# Fitting a minibinder to a Salinivibrio HIT protein

The surface this binder covers is mostly loops, where acidic side chains and exposed backbone lie among aromatic rings and prolines. It belongs to a HIT domain-containing protein from Salinivibrio, and the sequence shown may be just one domain.

Target: MSFVLHSRLAADSAYVGDFSLCQLRLAHADIGPWLLLIPRKQDIEEIHHLDDTEQHSLWQESAIVARCLERLFSPDKLNIAAIGNLVPQLHLHHVARFKTDPVWPNPIWGHLQVEHRPLEQAQPLIRQLRETLAASGLVVNG

Starting binder: MSRVDRLYEEFKELVRRKLARAAAINKEAYDAMKPMLRRFLRRYFRARGVSEADAEELLRRLFS

Computed backbone of the complex, before any changes:
Amino acid sequence: MSFVLHSRLAADSAYVGDFSLCQLRLAHADIGPWLLLIPRKQDIEEIHHLDDTEQHSLWQESAIVARCLERLFSPDKLNIAAIGNLVPQLHLHHVARFKTDPVWPNPIWGHLQVEHRPLEQAQPLIRQLRETLAASGLVVNG
Amino acid sequence: MSRVDRLYEEFKELVRRKLARAAAINKEAYDAMKPMLRRFLRRYFRARGVSEADAEELLRRLFS
């Protein structure tokens, strides 16, 4: 059975590209940036549902994303979490946090009033991510 | 010292450093960072009850 992205994840984010295991997406929310890694496997809801090789791949791809955010945005912190009570499909959040962001020092979950990034700001950001991550194995499909 | 002056002093160095680091990468990074920080700070000030007039004055000073 092929991988199907949960409709809420599709609605709340834009496609960036694919690593070996995960699809990378950019949340529409004007915070961060806020990136999502979603293993392209059916019926994966928790990290431990992945086998050992897949968990290793997830960790490596997460570290690649984290280094990318650090290099491009110099955030004050990264927040990385697998919070998904409403959307059970496993998606690993990577949020660049700034002391100047609207909800610092709180986590965004439970505190952020979501406003979408201006549309004209999304495309340049996605292009920048794709250019930076290409050397780390990100491929754009479609 | 007014609240506006206090907030300006609190954030001026943070904004300066983030913009300088973005500029050191390239123009595109600077052009992306500057409006992002401005939008983040506007919402930060609003959330803390800073009037719209004071927030716009702060942003003008911080990003001048």

The binder has 64 residues and meets the target with its first two helices. Each step mutates the working design, the best so far, and is judged against it. Every structure and outcome here is a computed prediction, and none is a measurement.

## The second helix and the loops around target Pro102

Q: What happens with glutamine in place of Leu41 and methionine in place of Arg43?

A: Binder Leu41 rests on target Thr100. Binder Arg43 forms a salt bridge with target Asp30, hydrogen-bonds to its backbone and lies against Pro102. The modelled interface deteriorates. No reliable binding arrangement emerges, and either mutation could be responsible.

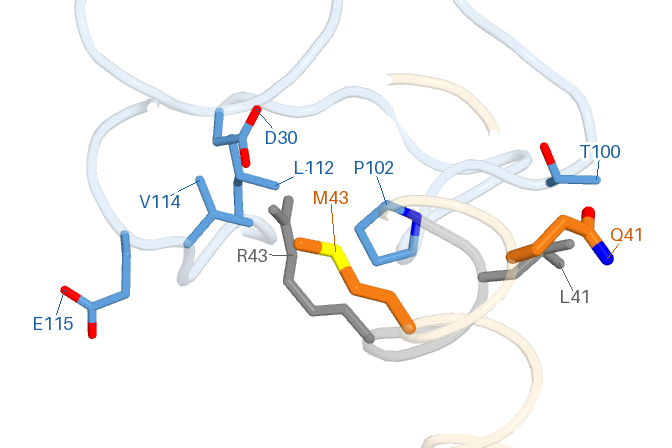
Methionine at 43 and glutamine at 41 near target Asp30, Thr100 and Pro102, with old side chains gray, new ones orange and target residues blue. Each close-up shows one of several predicted models, with close polar atoms joined by dashes; the text follows the consensus of the predictions, so the two can differ.

Q: What about aspartate in place of Leu14, with leucine in place of Arg43?

A: Binder Leu14 only grazes target Lys99, while Arg43 holds Asp30. Again the modelled interface deteriorates. The binder's placement becomes uncertain, so any pairing of the aspartate with Lys99 remains speculation.

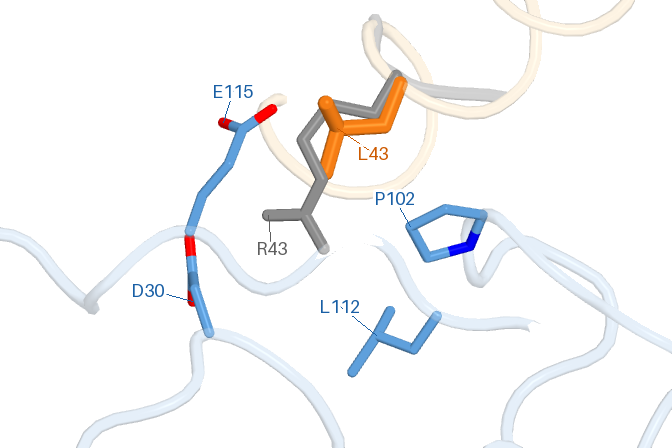
Leucine at 43 near target Asp30 and Pro102, with the variant laid onto the earlier design's pose.

Q: How does lysine in place of Arg43 fare alone?

A: This keeps the positive charge facing target Asp30. The modelled interface deteriorates, leaving no dependable pose. Charge alone seems insufficient: arginine's longer reach and flat guanidinium group may let it bond to backbone and side chains together.

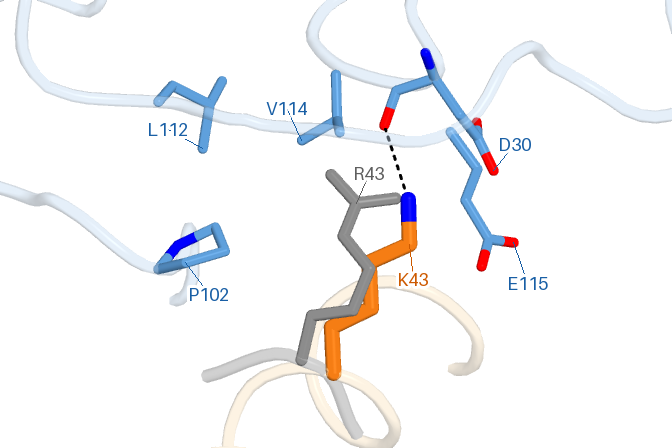
Lysine at 43 near target Asp30, Pro102 and Glu115.

Q: What does tryptophan in place of Arg48 do?

A: Binder Arg48 hydrogen-bonds to the backbone of target Pro102 and Trp104. With the swap, the modelled interface deteriorates. No convincing pose remains, plausibly because a rigid ring with a single donor cannot reproduce those bonds.

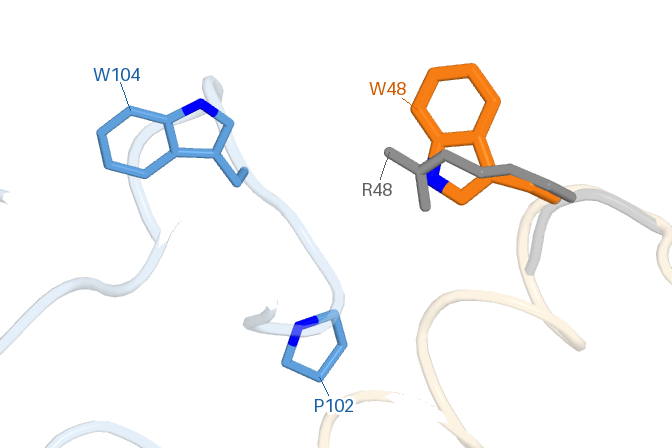
Tryptophan at 48 near target Pro102 and Trp104, with the variant laid onto the earlier design's pose.

Q: And lysine in place of Arg43, with asparagine in place of Tyr44?

A: Beside Arg43's hold on Asp30, binder Tyr44 brushes the target loop from Lys99 to Pro102. The modelled interface deteriorates, and the binder finds no settled position. Lysine does this alone, so we learn little about Tyr44.

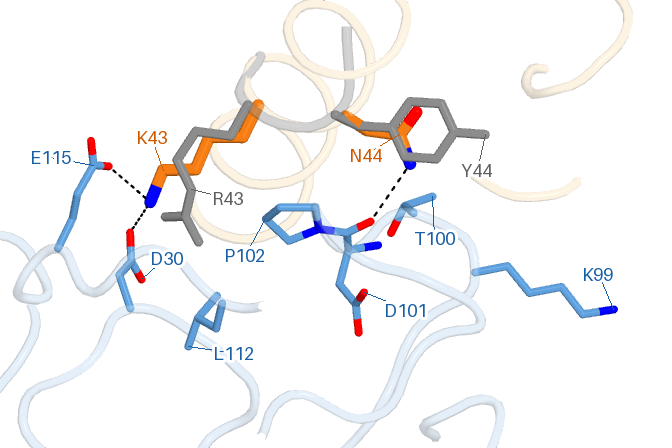
Lysine at 43 and asparagine at 44 near target Asp30 and the Lys99 to Pro102 loop.

Q: What follows from phenylalanine in place of Arg43 and glutamine in place of Arg46?

A: These binder arginines form salt bridges with target Asp30 and Glu115, respectively. The modelled interface deteriorates, with no trustworthy pose. Removing two positive charges beside acidic residues is a likely cause, though their shares cannot be separated.

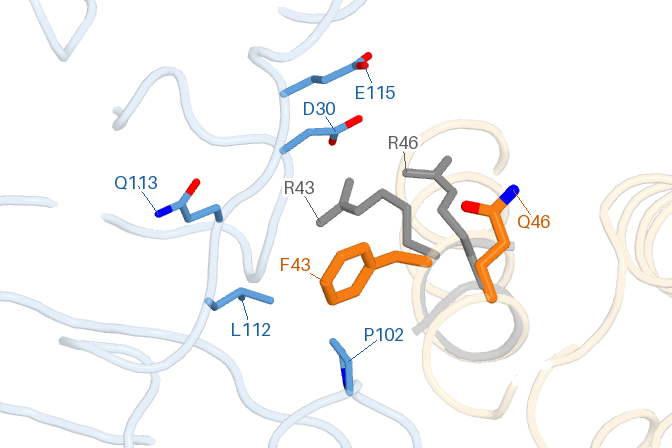
Phenylalanine at 43 and glutamine at 46 near target Asp30 and Glu115.

## The target's helices and the Ser74 edge

Q: What comes of methionine in place of Ala29?

A: Binder Ala29 makes only glancing contact with target Gln128. The modelled interface improves greatly, and this becomes the working design. Met29 nestles against target Leu72, Phe73 and Gln128. Nearby, binder Ile25 gains contact with Leu72, Asn26 hydrogen-bonds to Gln128, and Glu28 forms a salt bridge with Arg127. The long, flexible, nonpolar side chain probably fills space that alanine leaves empty, seating its neighbours too.

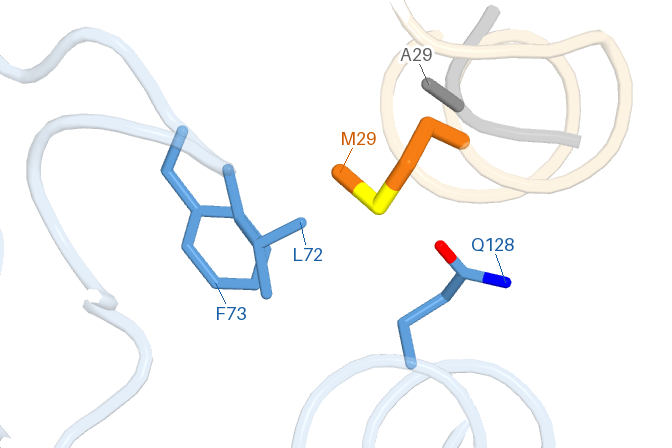
Methionine at 29 with target Leu72, Phe73 and Gln128.

Q: What about leucine in place of Lys18 and asparagine in place of Glu28?

A: Binder Lys18 pairs with target Asp76, hydrogen-bonds to the Ser74 backbone and lies on Phe98. Binder Glu28 bonds with Arg127 and Gln128, though it sits near the like-charged Glu131. The modelled interface deteriorates sharply. No credible pose survives, perhaps because two salt bridges go at once.

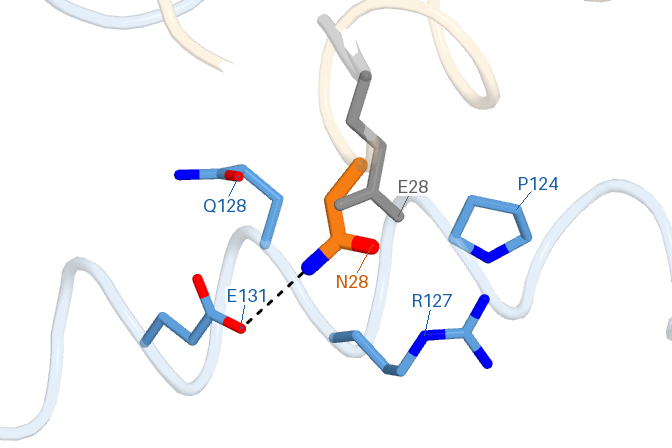
Asparagine at 28 near target Arg127, Gln128 and Glu131.

## The loops around target Asp30 and Phe98

Q: With Met29 present, what does phenylalanine in place of Arg43 do?

A: Arg43 still bonds to target Asp30 and touches Pro102. The modelled interface deteriorates by a wide margin, and the pose becomes unreliable. This mutation stands alone, which suggests that a nonpolar ring cannot substitute for arginine's polar contacts.

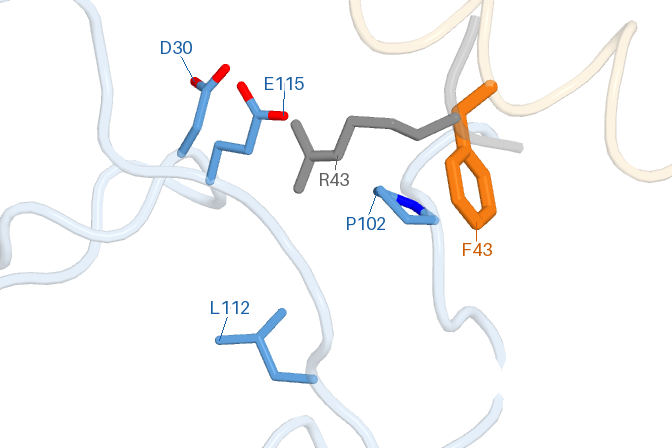
Phenylalanine at 43 near target Asp30, Pro102 and Glu115.

Q: How about arginine in place of Lys18 and leucine in place of Arg43?

A: Binder Lys18 engages target Ser74, Asp76 and Phe98, and Arg43 engages Asp30 and Pro102. The modelled interface deteriorates severely. Arg18 keeps Asp76 and Phe98 but trades the Ser74 hydrogen bond for one to Thr100, while Leu43 retains only Pro102. Binder Tyr44 gains contact with Thr100, but Met33 and Met36 leave Phe98, and Glu28 loses its hydrogen bond to Gln128. The binder apparently shifts, and either mutation could contribute.

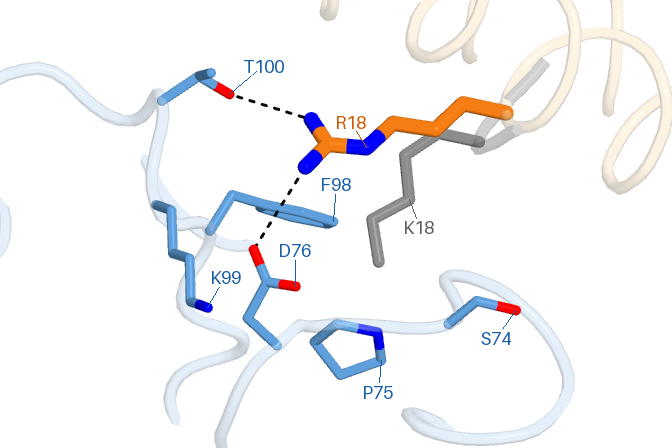
Arginine at 18 near target Ser74, Asp76, Phe98 and Thr100.

Q: What is the effect of glutamine in place of Phe40?

A: Binder Phe40 packs against target Asp30, Ile31, Gly32, Phe98, Asp101 and Pro102. The modelled interface stays about level, so the working design keeps Phe40. Gln40 touches Phe98 and Asp101 and hydrogen-bonds to Thr100. Binder Arg43 gives up its Asp30 salt bridge, reaching Glu115 and the Gln113 backbone. New polar contacts seem to offset lost packing, and that particular salt bridge appears dispensable.

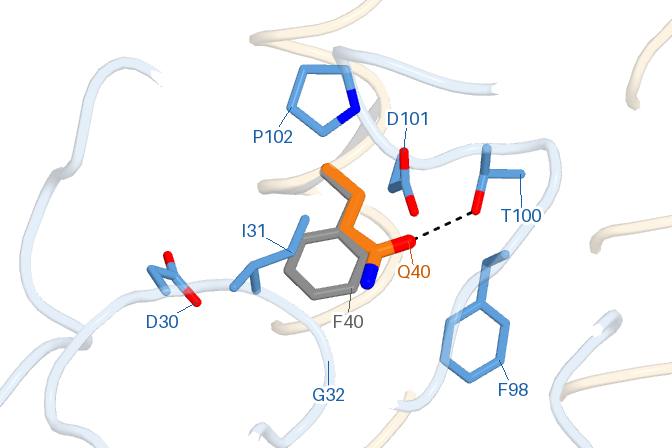
Glutamine at 40 near target Asp30, Phe98, Thr100 and Asp101.

Q: And arginine in place of Lys18, with alanine in place of Arg43?

A: The original residues again bond to target Ser74 and Asp76, and to Asp30, respectively. The modelled interface deteriorates, though less than with leucine at 43. The contacts shift as in that step: Arg18 swaps Ser74 for Thr100, Ala43 keeps only Pro102, and binder Met33 and Met36 leave Phe98. Lost polar bonds probably hurt both variants, but the contacts do not explain why alanine costs less.

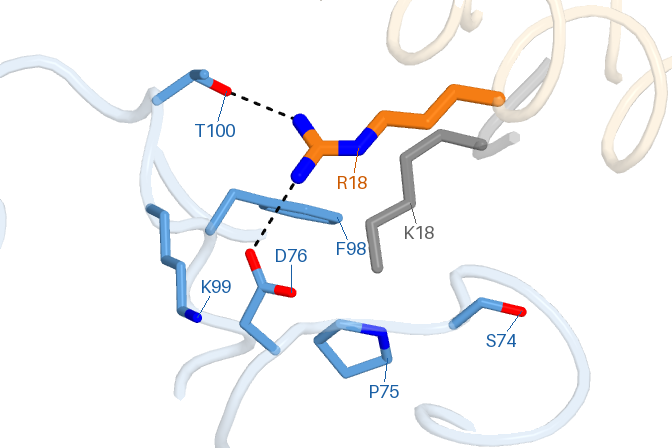
Arginine at 18 beside target Ser74, Asp76, Phe98 and Thr100.

## From target Leu72 to the Gln121 helix

Q: What happens with aspartate in place of Pro35 and glutamine in place of Phe40?

A: Binder Pro35 leans on target Gln121, and Phe40 sits between the Asp30 and Phe98 loops. The modelled interface improves, and both mutations enter the working design. Asp35 hydrogen-bonds to Gln121, Gln40 bonds to Thr100, and binder Arg43 again turns toward Gln113 and Glu115. Since Gln40 alone changes little, Asp35 probably makes the difference, at least in this pairing. Besides adding a bond, it may relieve a helix strained by proline.

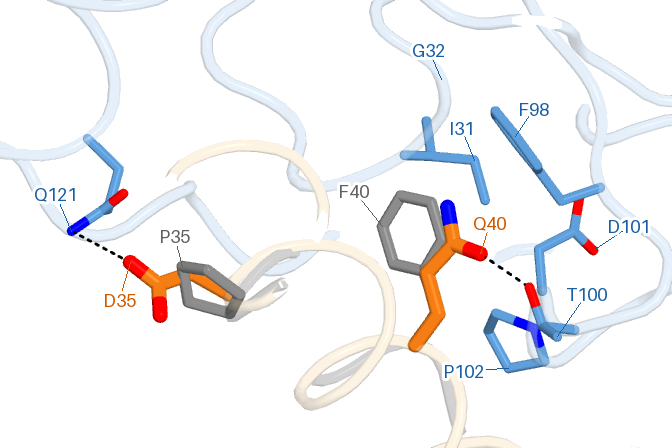
Glutamine at 40 and aspartate at 35 near target Phe98, Thr100 and Gln121.

Q: What about arginine in place of Lys18 and histidine in place of Met33?

A: Binder Lys18 bonds to target Ser74 and Asp76, while Met33 touches Phe73 and Phe98. The modelled interface deteriorates. Arg18 again exchanges Ser74 for Thr100. His33 keeps Phe73 and bonds to the Leu72 backbone, but loses Phe98, as does binder Met36. Binder Arg21 also releases Ser74, although Arg43 regains its Asp30 salt bridge. Looser contact around Phe98 and Ser74 may be the cost, with neither mutation isolated.

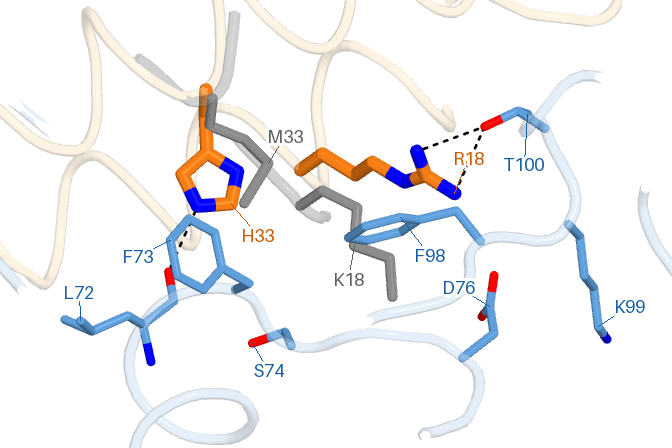
Arginine at 18 and histidine at 33 near target Phe73, Ser74, Asp76 and Phe98.

Q: How do lysine in place of Arg21 and isoleucine in place of Ala32 fare?

A: Binder Arg21 hydrogen-bonds to target Ser74, and Ala32 scarcely reaches Leu125. The modelled interface improves, so both are carried forward. Lys21 only skims Ser74, whereas Ile32 packs against Pro124 and Leu125. The added nonpolar contact is the likelier explanation, although neither mutation is tested alone.

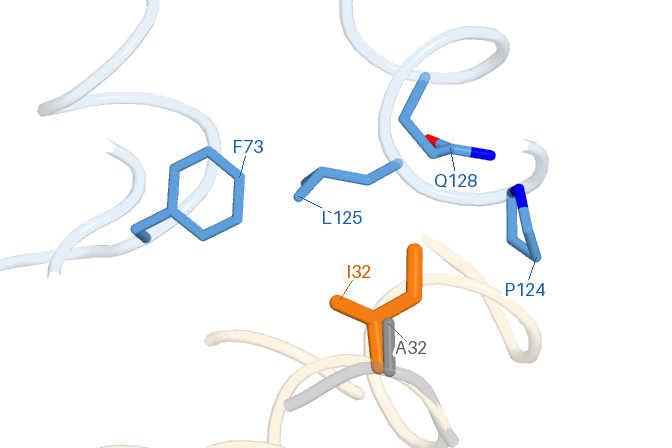
Isoleucine at 32 near target Pro124 and Leu125.

Q: What do glutamine in place of Met29 and lysine in place of Arg39 do?

A: Binder Met29 contacts target Leu72, Phe73 and Gln128. Binder Arg39 pairs with Asp30 and rests on Pro118, close to the like-charged Arg117. The modelled interface deteriorates. Gln29 bonds to the Leu72 backbone but loses Phe73 and Gln128. Lys39 keeps Asp30 and trades Pro118 for a hydrogen bond to Gln121, while binder Arg43 leaves Gln113 and Glu115 to pair with Asp30. The new bonds may not repay the lost packing, but either mutation could be at fault.

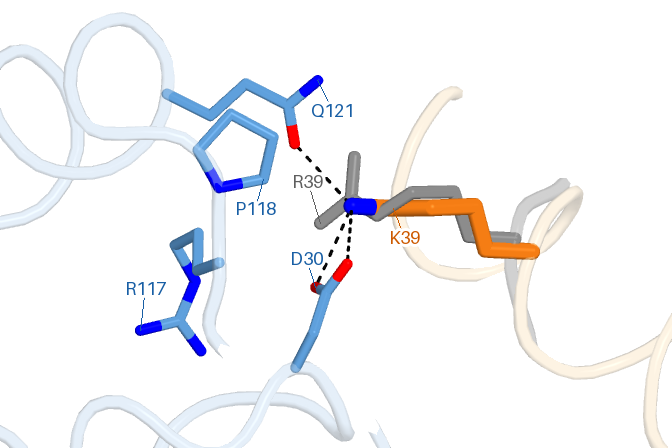
Lysine at 39 near target Asp30, Arg117, Pro118 and Gln121.

## The whole interface

The best design overall carries Lys21, Met29, Ile32, Asp35 and Gln40. Its modelled interface is confidently predicted and greatly improved over the start.

Final binder: MSRVDRLYEEFKELVRRKLAKAAAINKEMYDIMKDMLRRQLRRYFRARGVSEADAEELLRRLFS

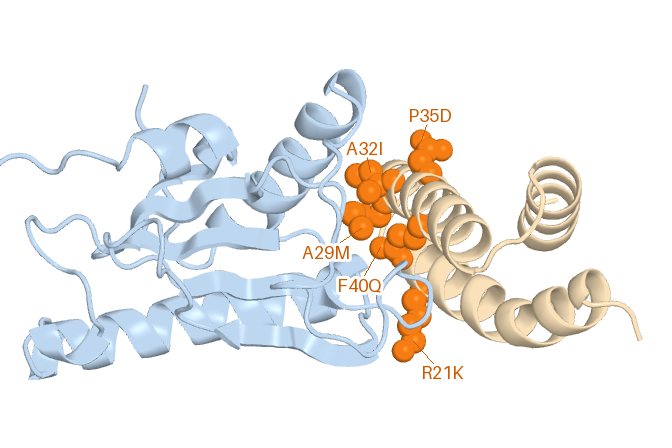
The final complex, with the target pale blue, the binder pale orange and side chains that differ from the start as orange spheres.

The predictions favor substantial nonpolar side chains against the target's helices. The clearest case is binder Met29 on target Leu72 and Phe73, with less direct support for Ile32 on Pro124 and Leu125. Binder Met33 and Met36 cover target Phe98, and designs that lose this packing fare worse.

Along the loops, they favor arginine at binder positions 43 and 48. Arg43 ends up bonded to the backbone of target Asp30 and Gln113 and paired with Glu115, while Arg48 bonds to the Pro102 backbone. Lys18 opposite target Asp76, Glu28 opposite Arg127 and Arg39 opposite Asp30 also look worth keeping, though each is changed only alongside another residue. Position 40 accepts phenylalanine or glutamine, and with glutamine there, aspartate is preferred to proline at 35.

The predictions argue against replacing Arg43, even with lysine, against tryptophan at 48, and, more tentatively, against putting polar residues at 29 and 33 to gain a hydrogen bond at the expense of packing.